Engineer: What is the target, and where does the binder sit on it?

Analyst: It is a DUF6922 domain-containing protein from Bacteroidota. The binder, an antibody Fv, covers a patch of helices and loops that mixes aromatic and charged side chains. All structures and binding effects here come from computation, not measurement.

Engineer: These are the sequences, numbered sequentially along each chain rather than by an antibody scheme.

Target: MNLDITLFWDVDFNAVDFEKNAQFIMNRVLSRGSLNDWRELKAYYGLERIKEEVLIMRYLDQKTLNFCSIYFNISKTDFRCYNIPQSTRELWNY

Starting design: VH: QVQLQQSGPRLVRPSQTLSLTCAISGDSVDVTDADWSWIRQSPSRGLEWLGRTFYLSKFNNDYAVSVKSRITVNPDTSRNQFTLQLNSVTPEDTALYYCARRDQNYPPFPIWGQGTLVTVSS VL: QSALTQPASVSGSPGQSITISCTGTSSDVELLKYLSWYQQHPDKAPKVLLYEVSKRPSGVSSRFSGSKSGNTASLTISGLQAEDQADYHCSSALNNEQWVFGGGTKLTVL

Predicted complex (target, then binder):
């Protein structure tokens, strides 16, 4: 899987495992990646796995959540990150 | 929700090791979507990031260049905590010490411990 | 001296807009990409106001806005209120898995 390594500016990319760290990689590509990065992600994990993982992520930025909801035809209310309310996200983040 | 509770001594003598503990509730130190940092604040230097530990396939550590030779950050999965050790302290290490958590996909630090004022003096 | 430089203090009157600058001292073009702003009241931990230059976390007032131009990021506080009197810190993630903070800016509401 050939991703733009600048997506991982804050970690040693050699420490990233494509199987163990799938959610981390998916979140970075979905929030910050190019269309080419998205194609690589789909080819490696498959759409069903990506759908399963995004539903259980604790954080997705609002733009990415909107995209995933529309793309997978899943209500935002079915996402774990949505069900952590904006005020409680502030609470558990602060 | 995630909370961070700090503990450790408030007075340390020069040349000794400063040791602080950050206990985690509402999360685990080995979750792969977070990292765990130590940050200190002093009037002369302001806020300074010191180092972190995080789990991606294994535990990883990163340290600020200014303290790299003296610092260790240790995760402890059995007690669900992480510790700061800063060796060979001087009075310039006197500061308010915070532990902090961030999501690895969220650049800033939204969750902080309560802070521990550590004084280094004889 | 931090890689991020802030003025030591700024002041303004209620209702005014003020701007706090944060200037990188390195030629690293990535220095400001992940720039965040924190507000800190006395005896409290810092609170995230903005991240990635201009993004607001949930619950942060739209009176706080951010921008960048060249090697300088700016925090603008419109409709200044007494509760805005605090310290303001900029921060960025660097290459080599490092974070830096600016020296901080004390905002006084007159």
């Amino acid at each position: 899987m050939n991703l733009d390594i600048t997506l991982f500016w804050d970690v040693d990319f050699n420490a990233v495992d494509f199987e163990k760290n799938a959610q981390f990689i998916m979140n970075r590509v979905l929030s910050r990646g190019s269309l080419n990065d998205w194609r690589e992600l789909k080819a490696y994990y498959g759409l069903e796995r990506i759908k399963e993982e995004v539903l259980i992520m604790r954080y997705l930025d609002q733009k990415t959540l909107n995209f995933c909801s529309i793309y997978f035809n899943i209500s935002k209310t079915d996402f774990r990150c949505y069900n952590i309310p904006q005020s409680t996200r502030e609470l558990w983040n602060y | 929700q995630v909370q961070l509770q700090q503990s450790g001594p408030r007075l340390v003598r020069p040349s000794q090791t400063l040791s602080l503990t950050c206990a985690i509730s509402g999360d685990s130190v080995d979750v792969t979507d977070a990292d765990w940092s130590w940050i200190r604040q002093s009037p002369s230097r302001g806020l300074e990031w010191l180092g972190r530990t995080f789990y991606l396939s294994k535990f990883n550590n990163d340290y600020a260049v200014s303290v790299k030779s003296r610092i260790t950050v240790n995760p402890d999965t059995s007690r669900n905590q992480f510790t700061l050790q800063l060796n060979s302290v001087t009075p310039e290490d006197t500061a308010l010490y915070y532990c902090a958590r961030r999501d690895q996909n969220y650049p800033p630090f939204p969750i902080w411990g309560q802070g521990t004022l550590v004084t280094v003096s004889s | 001296q931090s890689a991020l430089t802030q003025p030591a203090s700024v002041s303004g009157s209620p209702g005014q807009s003020i701007t706090i600058s944060c200037t990188g001292t390195s030629s690293d073009v990535e220095l400001l990409k992940y720039l965040s702003w924190y507000q800190q009241h006395p005896d409290k931990a810092p609170k995230v106001l903005l991240y990635e230059v201009s993004k607001r976390p949930s619950g942060v007032s739209s009176r706080f806005s951010g921008s960048k131009s060249g090697n300088t990021a700016s925090l603008t506080i419109s409709g200044l209120q007494a509760e805005d009197q605090a310290d303001y810190h900029c921060s960025s993630a660097l290459n080599n898995e490092q974070w830096v903070f600016g020296g901080g800016t004390k905002l006084t509401v007159l």

What happens with VH I111P and VL E52L together?

Analyst: Predicted affinity falls sharply. VL Glu52 in CDR-L2 forms a salt bridge with target Arg32, which leucine cannot do. VH Ile111 in CDR-H3 has no stable contact, though proline could distort that loop. The mutant cannot be placed reliably on the target, so both explanations are inferences. The start remains the working design.

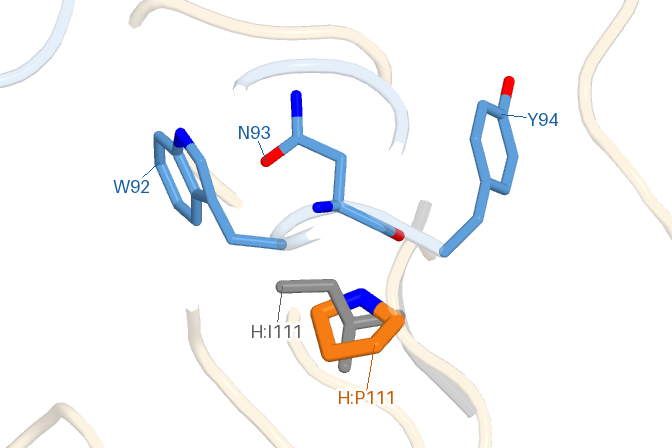
VH I111P is overlaid on the earlier pose near target Trp92, Asn93 and Tyr94, with the old side chain gray, the new one orange and target residues blue. Each close-up shows one of several predicted models, with close polar atoms joined by dashes; the text counts only contacts that most of the models share.

Engineer: How about VH L56Y with VL S58E?

Analyst: That pair is computed to be strongly unfavorable. VH Leu56 in CDR-H2 rests against target Val11, Asn21 and Phe24, while VL Ser58 in CDR-L2 only grazes target Glu90. Tyrosine may bring a hydroxyl into a largely nonpolar spot, and glutamate may repel Glu90. With no dependable structure for the mutant, neither can be singled out.

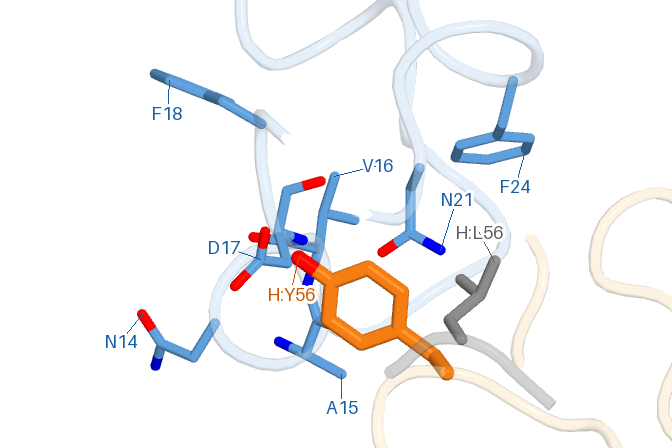
VH L56Y is overlaid on the earlier pose near target Ala15, Val16, Asn21 and Phe24.

Engineer: And VH R52N with VH S57G, both in CDR-H2?

Analyst: Predicted affinity falls a long way. VH Arg52 hydrogen-bonds to the backbone of target Asp10. VH Ser57 does the same with target Ala15 and also touches Lys20. Asparagine probably lacks the reach, and glycine has no hydroxyl, but how this mutant would sit is uncertain.

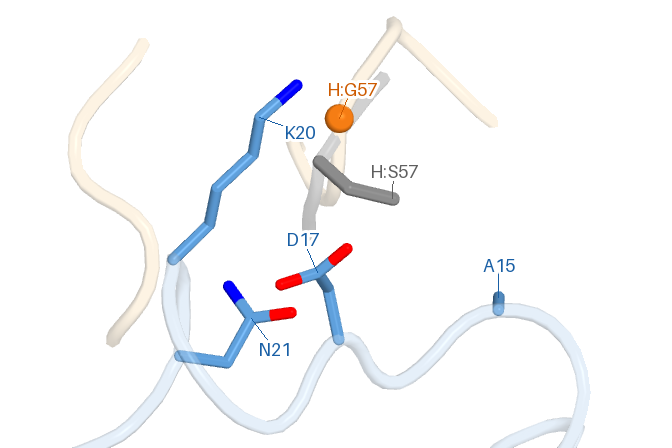
VH S57G is superimposed on the earlier pose beside target Ala15, Asp17, Lys20 and Asn21.

Engineer: What do VH I111T and VL E52R give?

Analyst: They are computed to be unfavorable, with no trustworthy pose. Arginine at VL 52 would replace the salt bridge to target Arg32 with repulsion between like charges. Both mutants that remove this glutamate lose ground, but both also change VH Ile111, so its importance is only suggested.

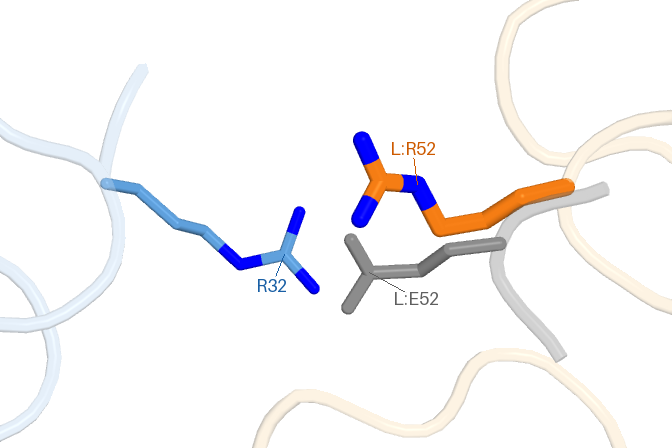
VL E52R is shown with target Arg32.

Engineer: What about VH R102S alone?

Analyst: It brings a large fall in predicted affinity. VH Arg102 in CDR-H3 forms a salt bridge with target Asp10 while lying close to the positive target Arg28. Serine would remove both attraction and repulsion, and the mutant has no reliable placement. The arginine's charge or length apparently gives more than it costs.

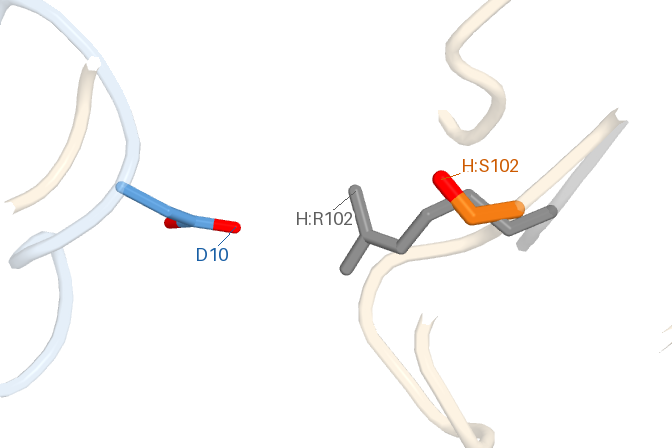
VH R102S is overlaid on the earlier pose next to target Asp10.

Engineer: Staying in CDR-H3, how does VH Q104I fare?

Analyst: Predicted affinity rises sharply, and this becomes the working design. VH Gln104 lies against target Phe24, with a backbone hydrogen bond to target Arg28. Isoleucine keeps only the Phe24 contact, but a nonpolar side chain plausibly suits that ring better.

The binder also shifts, gaining hydrogen bonds from the VH Leu56 backbone to target Asn21, between the VH Ser57 and target Ala15 backbones, and from VL Tyr34 to target Arg32. Some VL packing is lost, as is the salt bridge from VH Arg102 to target Asp10, so that bridge may not be the arginine's whole value.

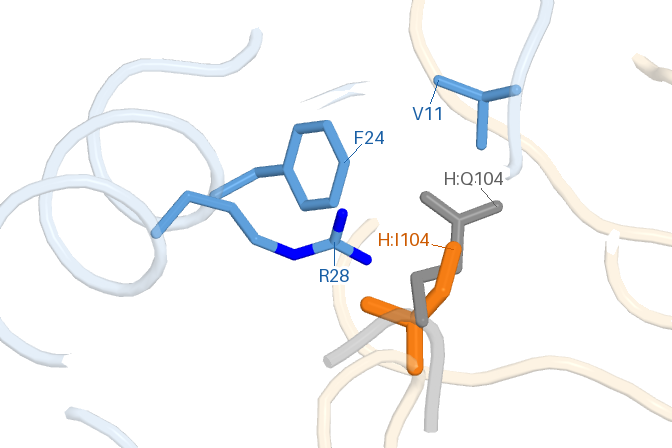
VH Q104I is shown with target Val11, Phe24 and Arg28.

Engineer: On that background, what about VH D33E and VH N105W?

Analyst: The combination is computed to be unfavorable. At VH 33 in CDR-H1, glutamate preserves the aspartate's salt bridge to target Arg58. At VH 105, tryptophan stays against target Tyr59 and gains a backbone hydrogen bond to Arg32, but gives up the asparagine's contact with Asn27 and hydrogen bond to Arg28. The binder moves, and CDR-H2 loses its new hydrogen bonds. These losses may outweigh the return of the VH Arg102 salt bridge.

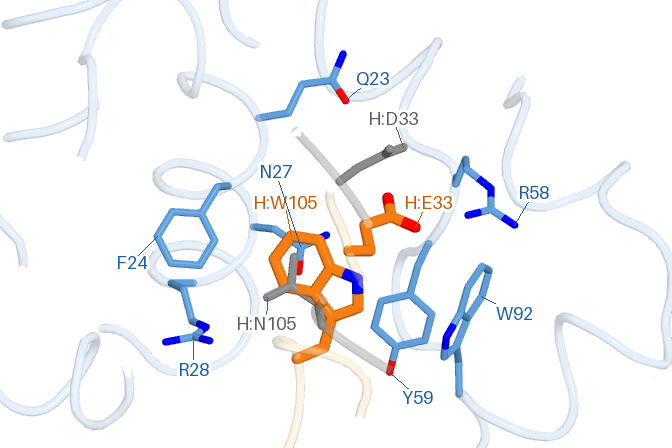
VH N105W and VH D33E are shown with target Asn27, Arg28, Arg58 and Tyr59.

Engineer: And VH Y106T with VL P57H?

Analyst: Predicted affinity falls steeply. Threonine at VH 106 still meets target Tyr59, but has less surface to offer than tyrosine. VL Pro57 in CDR-L2 sits against target Ser87, whereas histidine merely brushes Ser87 and Trp92. The pose changes, again costing the CDR-H2 hydrogen bonds to target Asn21 and Ala15. Either substitution could be responsible.

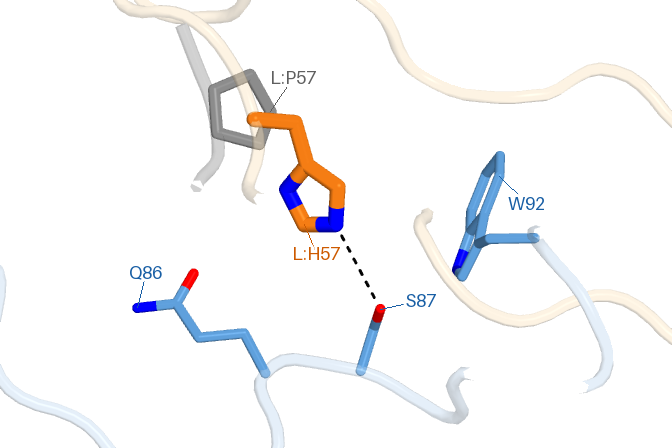
VL P57H is shown near target Gln86, Ser87 and Trp92, with the old binder overlaid on the new pose.

Engineer: What comes of VH I104F with VL S58Y?

Analyst: This mutant is computed to be favorable, and both substitutions enter the working design. VH Phe104 keeps the contact with target Phe24 and regains the backbone hydrogen bond to Arg28. VL Tyr58 lies against target Gln86, which serine hardly reaches. As the binder resettles, VH Arg102 recovers its salt bridge and VH Leu56 reaches target Ala15, although the hydrogen bond from VL Tyr34 to target Arg32 is among the losses. The larger rings may fill the interface better, but this pair alone cannot divide the credit.

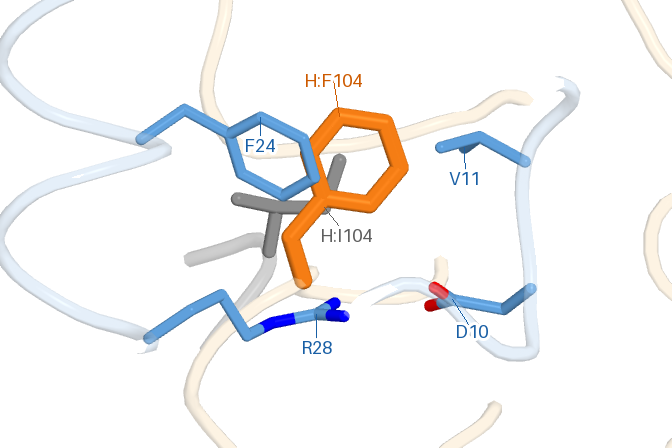
VH I104F is shown with target Asp10, Val11, Phe24 and Arg28.

Engineer: How do VH D33G and VL Y34F compare with that?

Analyst: They are computed to be very unfavorable. Glycine removes the VH Asp33 salt bridge to target Arg58, and in the altered pose VH Asp27 loses its bridge to that arginine too. Phenylalanine at VL 34 in CDR-L1 retains the contact with target Trp9 and adds Arg32. The lost charge pairing looks the likelier cause, though it is not isolated.

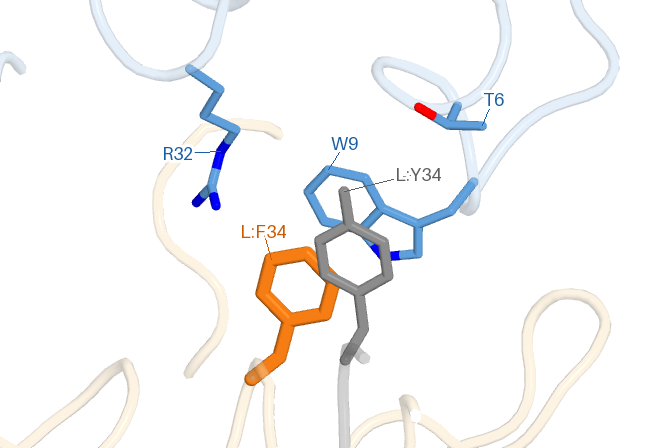
VL Y34F is shown with target Thr6, Trp9 and Arg32.

Engineer: What if VH F104I restores isoleucine while VL Tyr58 stays?

Analyst: Predicted affinity falls, so phenylalanine contributes in its own right. Both side chains touch target Phe24, and the backbone bond to Arg28 persists, so the local contacts do not explain the difference. With isoleucine the binder shifts, and VH Leu56 loses touch with target Val11 and Ala15. The ring may help seat the neighboring loop.

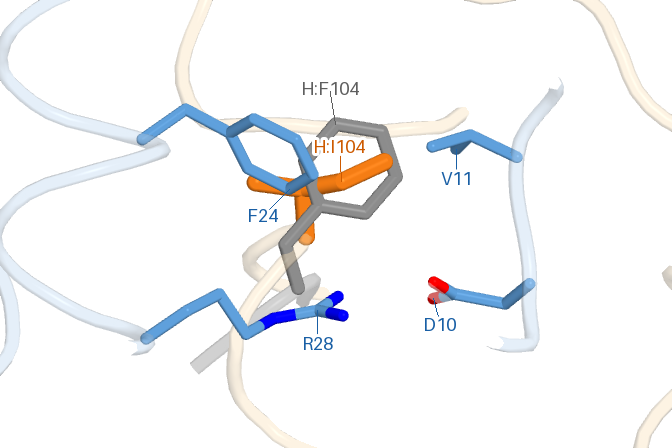
VH F104I is shown beside target Asp10, Val11, Phe24 and Arg28.

Engineer: What about VH R101E with VL N96M?

Analyst: The pair is computed to be unfavorable. Glutamate at VH 101 in CDR-H3 turns a like-charge approach to target Arg58 into a salt bridge. However, methionine at VL 96 in CDR-L3 trades contact with target Asp10 for Trp9 and Asp12, and loses the backbone-to-backbone hydrogen bond with Val11. VH Phe54 also leaves Val11. Those losses may mask a useful charge reversal, but that is unresolved.

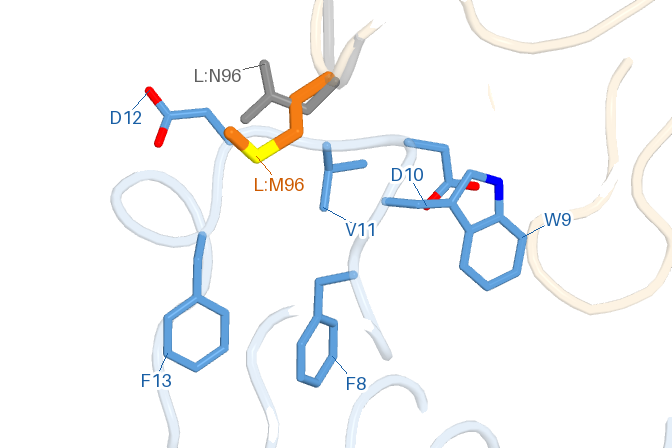
VL N96M is shown with target Trp9, Asp10, Val11 and Asp12.

Engineer: And VH F104Y by itself?

Analyst: With tyrosine, predicted affinity falls. It keeps the contact with target Phe24 and the backbone bond to Arg28, and also reaches Val11. Meanwhile VH Phe54 loses target Val11, and VH Ile111 loses target Trp92. The added hydroxyl may be costly to bury or may disturb nearby packing.

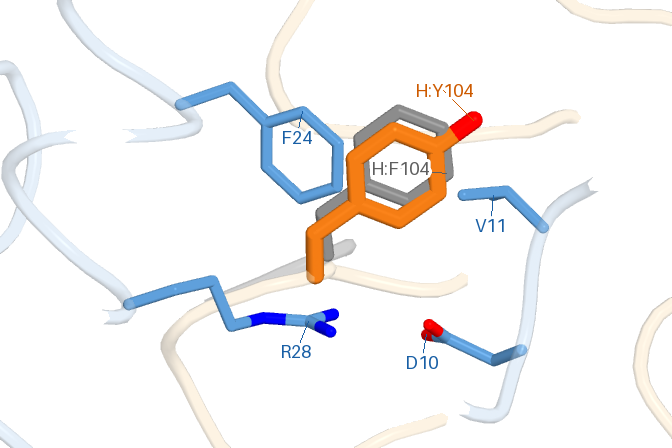
VH F104Y is shown among target Asp10, Val11, Phe24 and Arg28.

Engineer: How does VH L56F with VH P110A do?

Analyst: Predicted affinity rises, and the working design takes both. VH Phe56 covers target Val11, Ala15, Asn21 and Phe24 as leucine does, and extends to Val16. Its backbone hydrogen bond to Asn21 disappears, as does the bond from VH Ser57 to target Ala15. In CDR-H3, alanine gives up the contact of VH Pro110 with target Trp92. Broader nonpolar packing is a plausible reason for the gain, but a change in loop flexibility could also contribute.

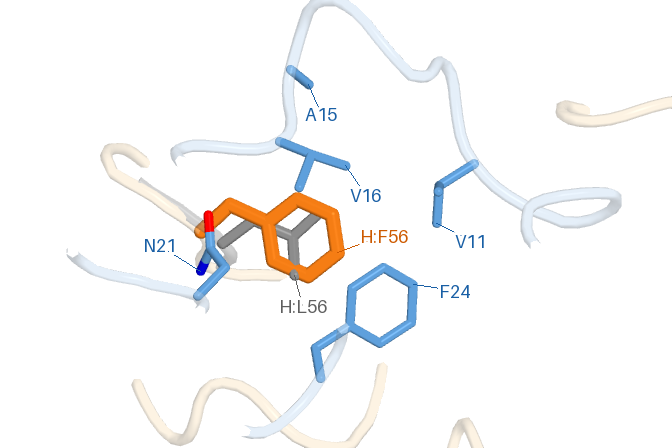
VH L56F is shown with target Val11, Ala15, Val16, Asn21 and Phe24.

Engineer: What about VH F104D with VL W99H?

Analyst: That is computed to be highly unfavorable. In the working design, VH Phe104 lies against target Val11 and Phe24, and VL Trp99 in CDR-L3 against target Asp10. Aspartate would put a charge on a nonpolar patch, and histidine would offer a smaller ring. No reliable pose is available to confirm either effect.

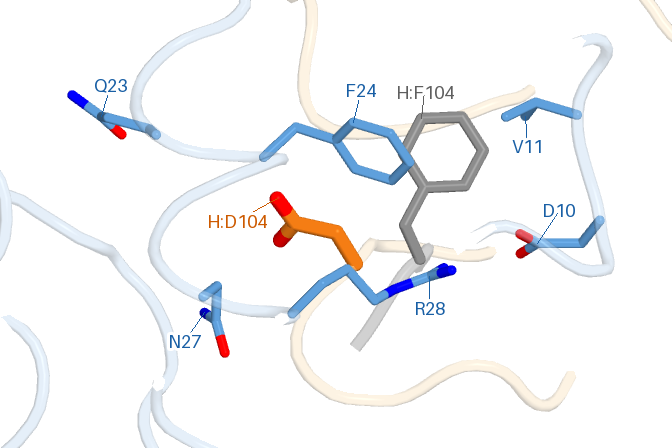
VH F104D is overlaid on the earlier pose near target Asp10, Val11, Phe24 and Arg28.

Engineer: Which design ranks highest overall?

Analyst: The one carrying VH L56F, Q104F and P110A with VL S58Y. Its predicted affinity is far above that of the start, and its interface is modelled with confidence.

Final design: VH: QVQLQQSGPRLVRPSQTLSLTCAISGDSVDVTDADWSWIRQSPSRGLEWLGRTFYFSKFNNDYAVSVKSRITVNPDTSRNQFTLQLNSVTPEDTALYYCARRDFNYPPFAIWGQGTLVTVSS VL: QSALTQPASVSGSPGQSITISCTGTSSDVELLKYLSWYQQHPDKAPKVLLYEVSKRPYGVSSRFSGSKSGNTASLTISGLQAEDQADYHCSSALNNEQWVFGGGTKLTVL

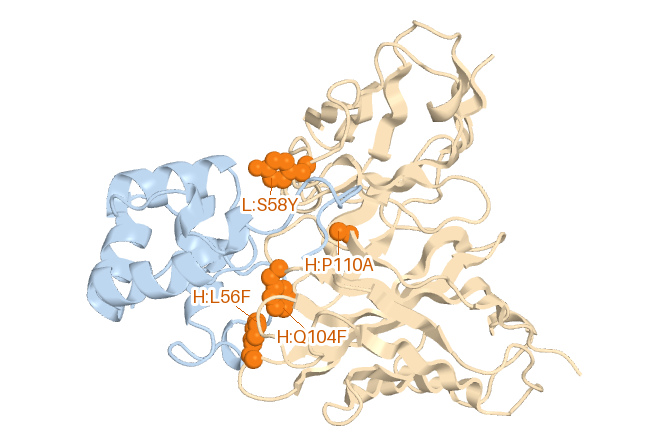
The whole final complex is shown with the target pale blue, the binder pale orange and the side chains that differ from the start as orange spheres.

Engineer: So what does this target want from a binder?

Analyst: The predictions favor nonpolar rings against target Val11 and Phe24. The evidence is clearest at VH 104, where isoleucine outranks glutamine and phenylalanine outranks both isoleucine and tyrosine. VH Phe56 on the same patch and VL Tyr58 against target Gln86 are supported only as parts of pairs.

Around that core, they favor complementary charges: VH Arg102 at target Asp10 and, less directly, VH Asp27 and Asp33 at target Arg58 and VL Glu52 at target Arg32. Paired mutants also argue for keeping the hydrogen bonds of VH Arg52 and Asn105, and the ring of VH Tyr106 against target Tyr59.

They disfavor polar or charged groups on the nonpolar patch and the removal of those charged side chains. A new salt bridge does not guarantee higher predicted affinity when packing and backbone hydrogen bonds are lost elsewhere.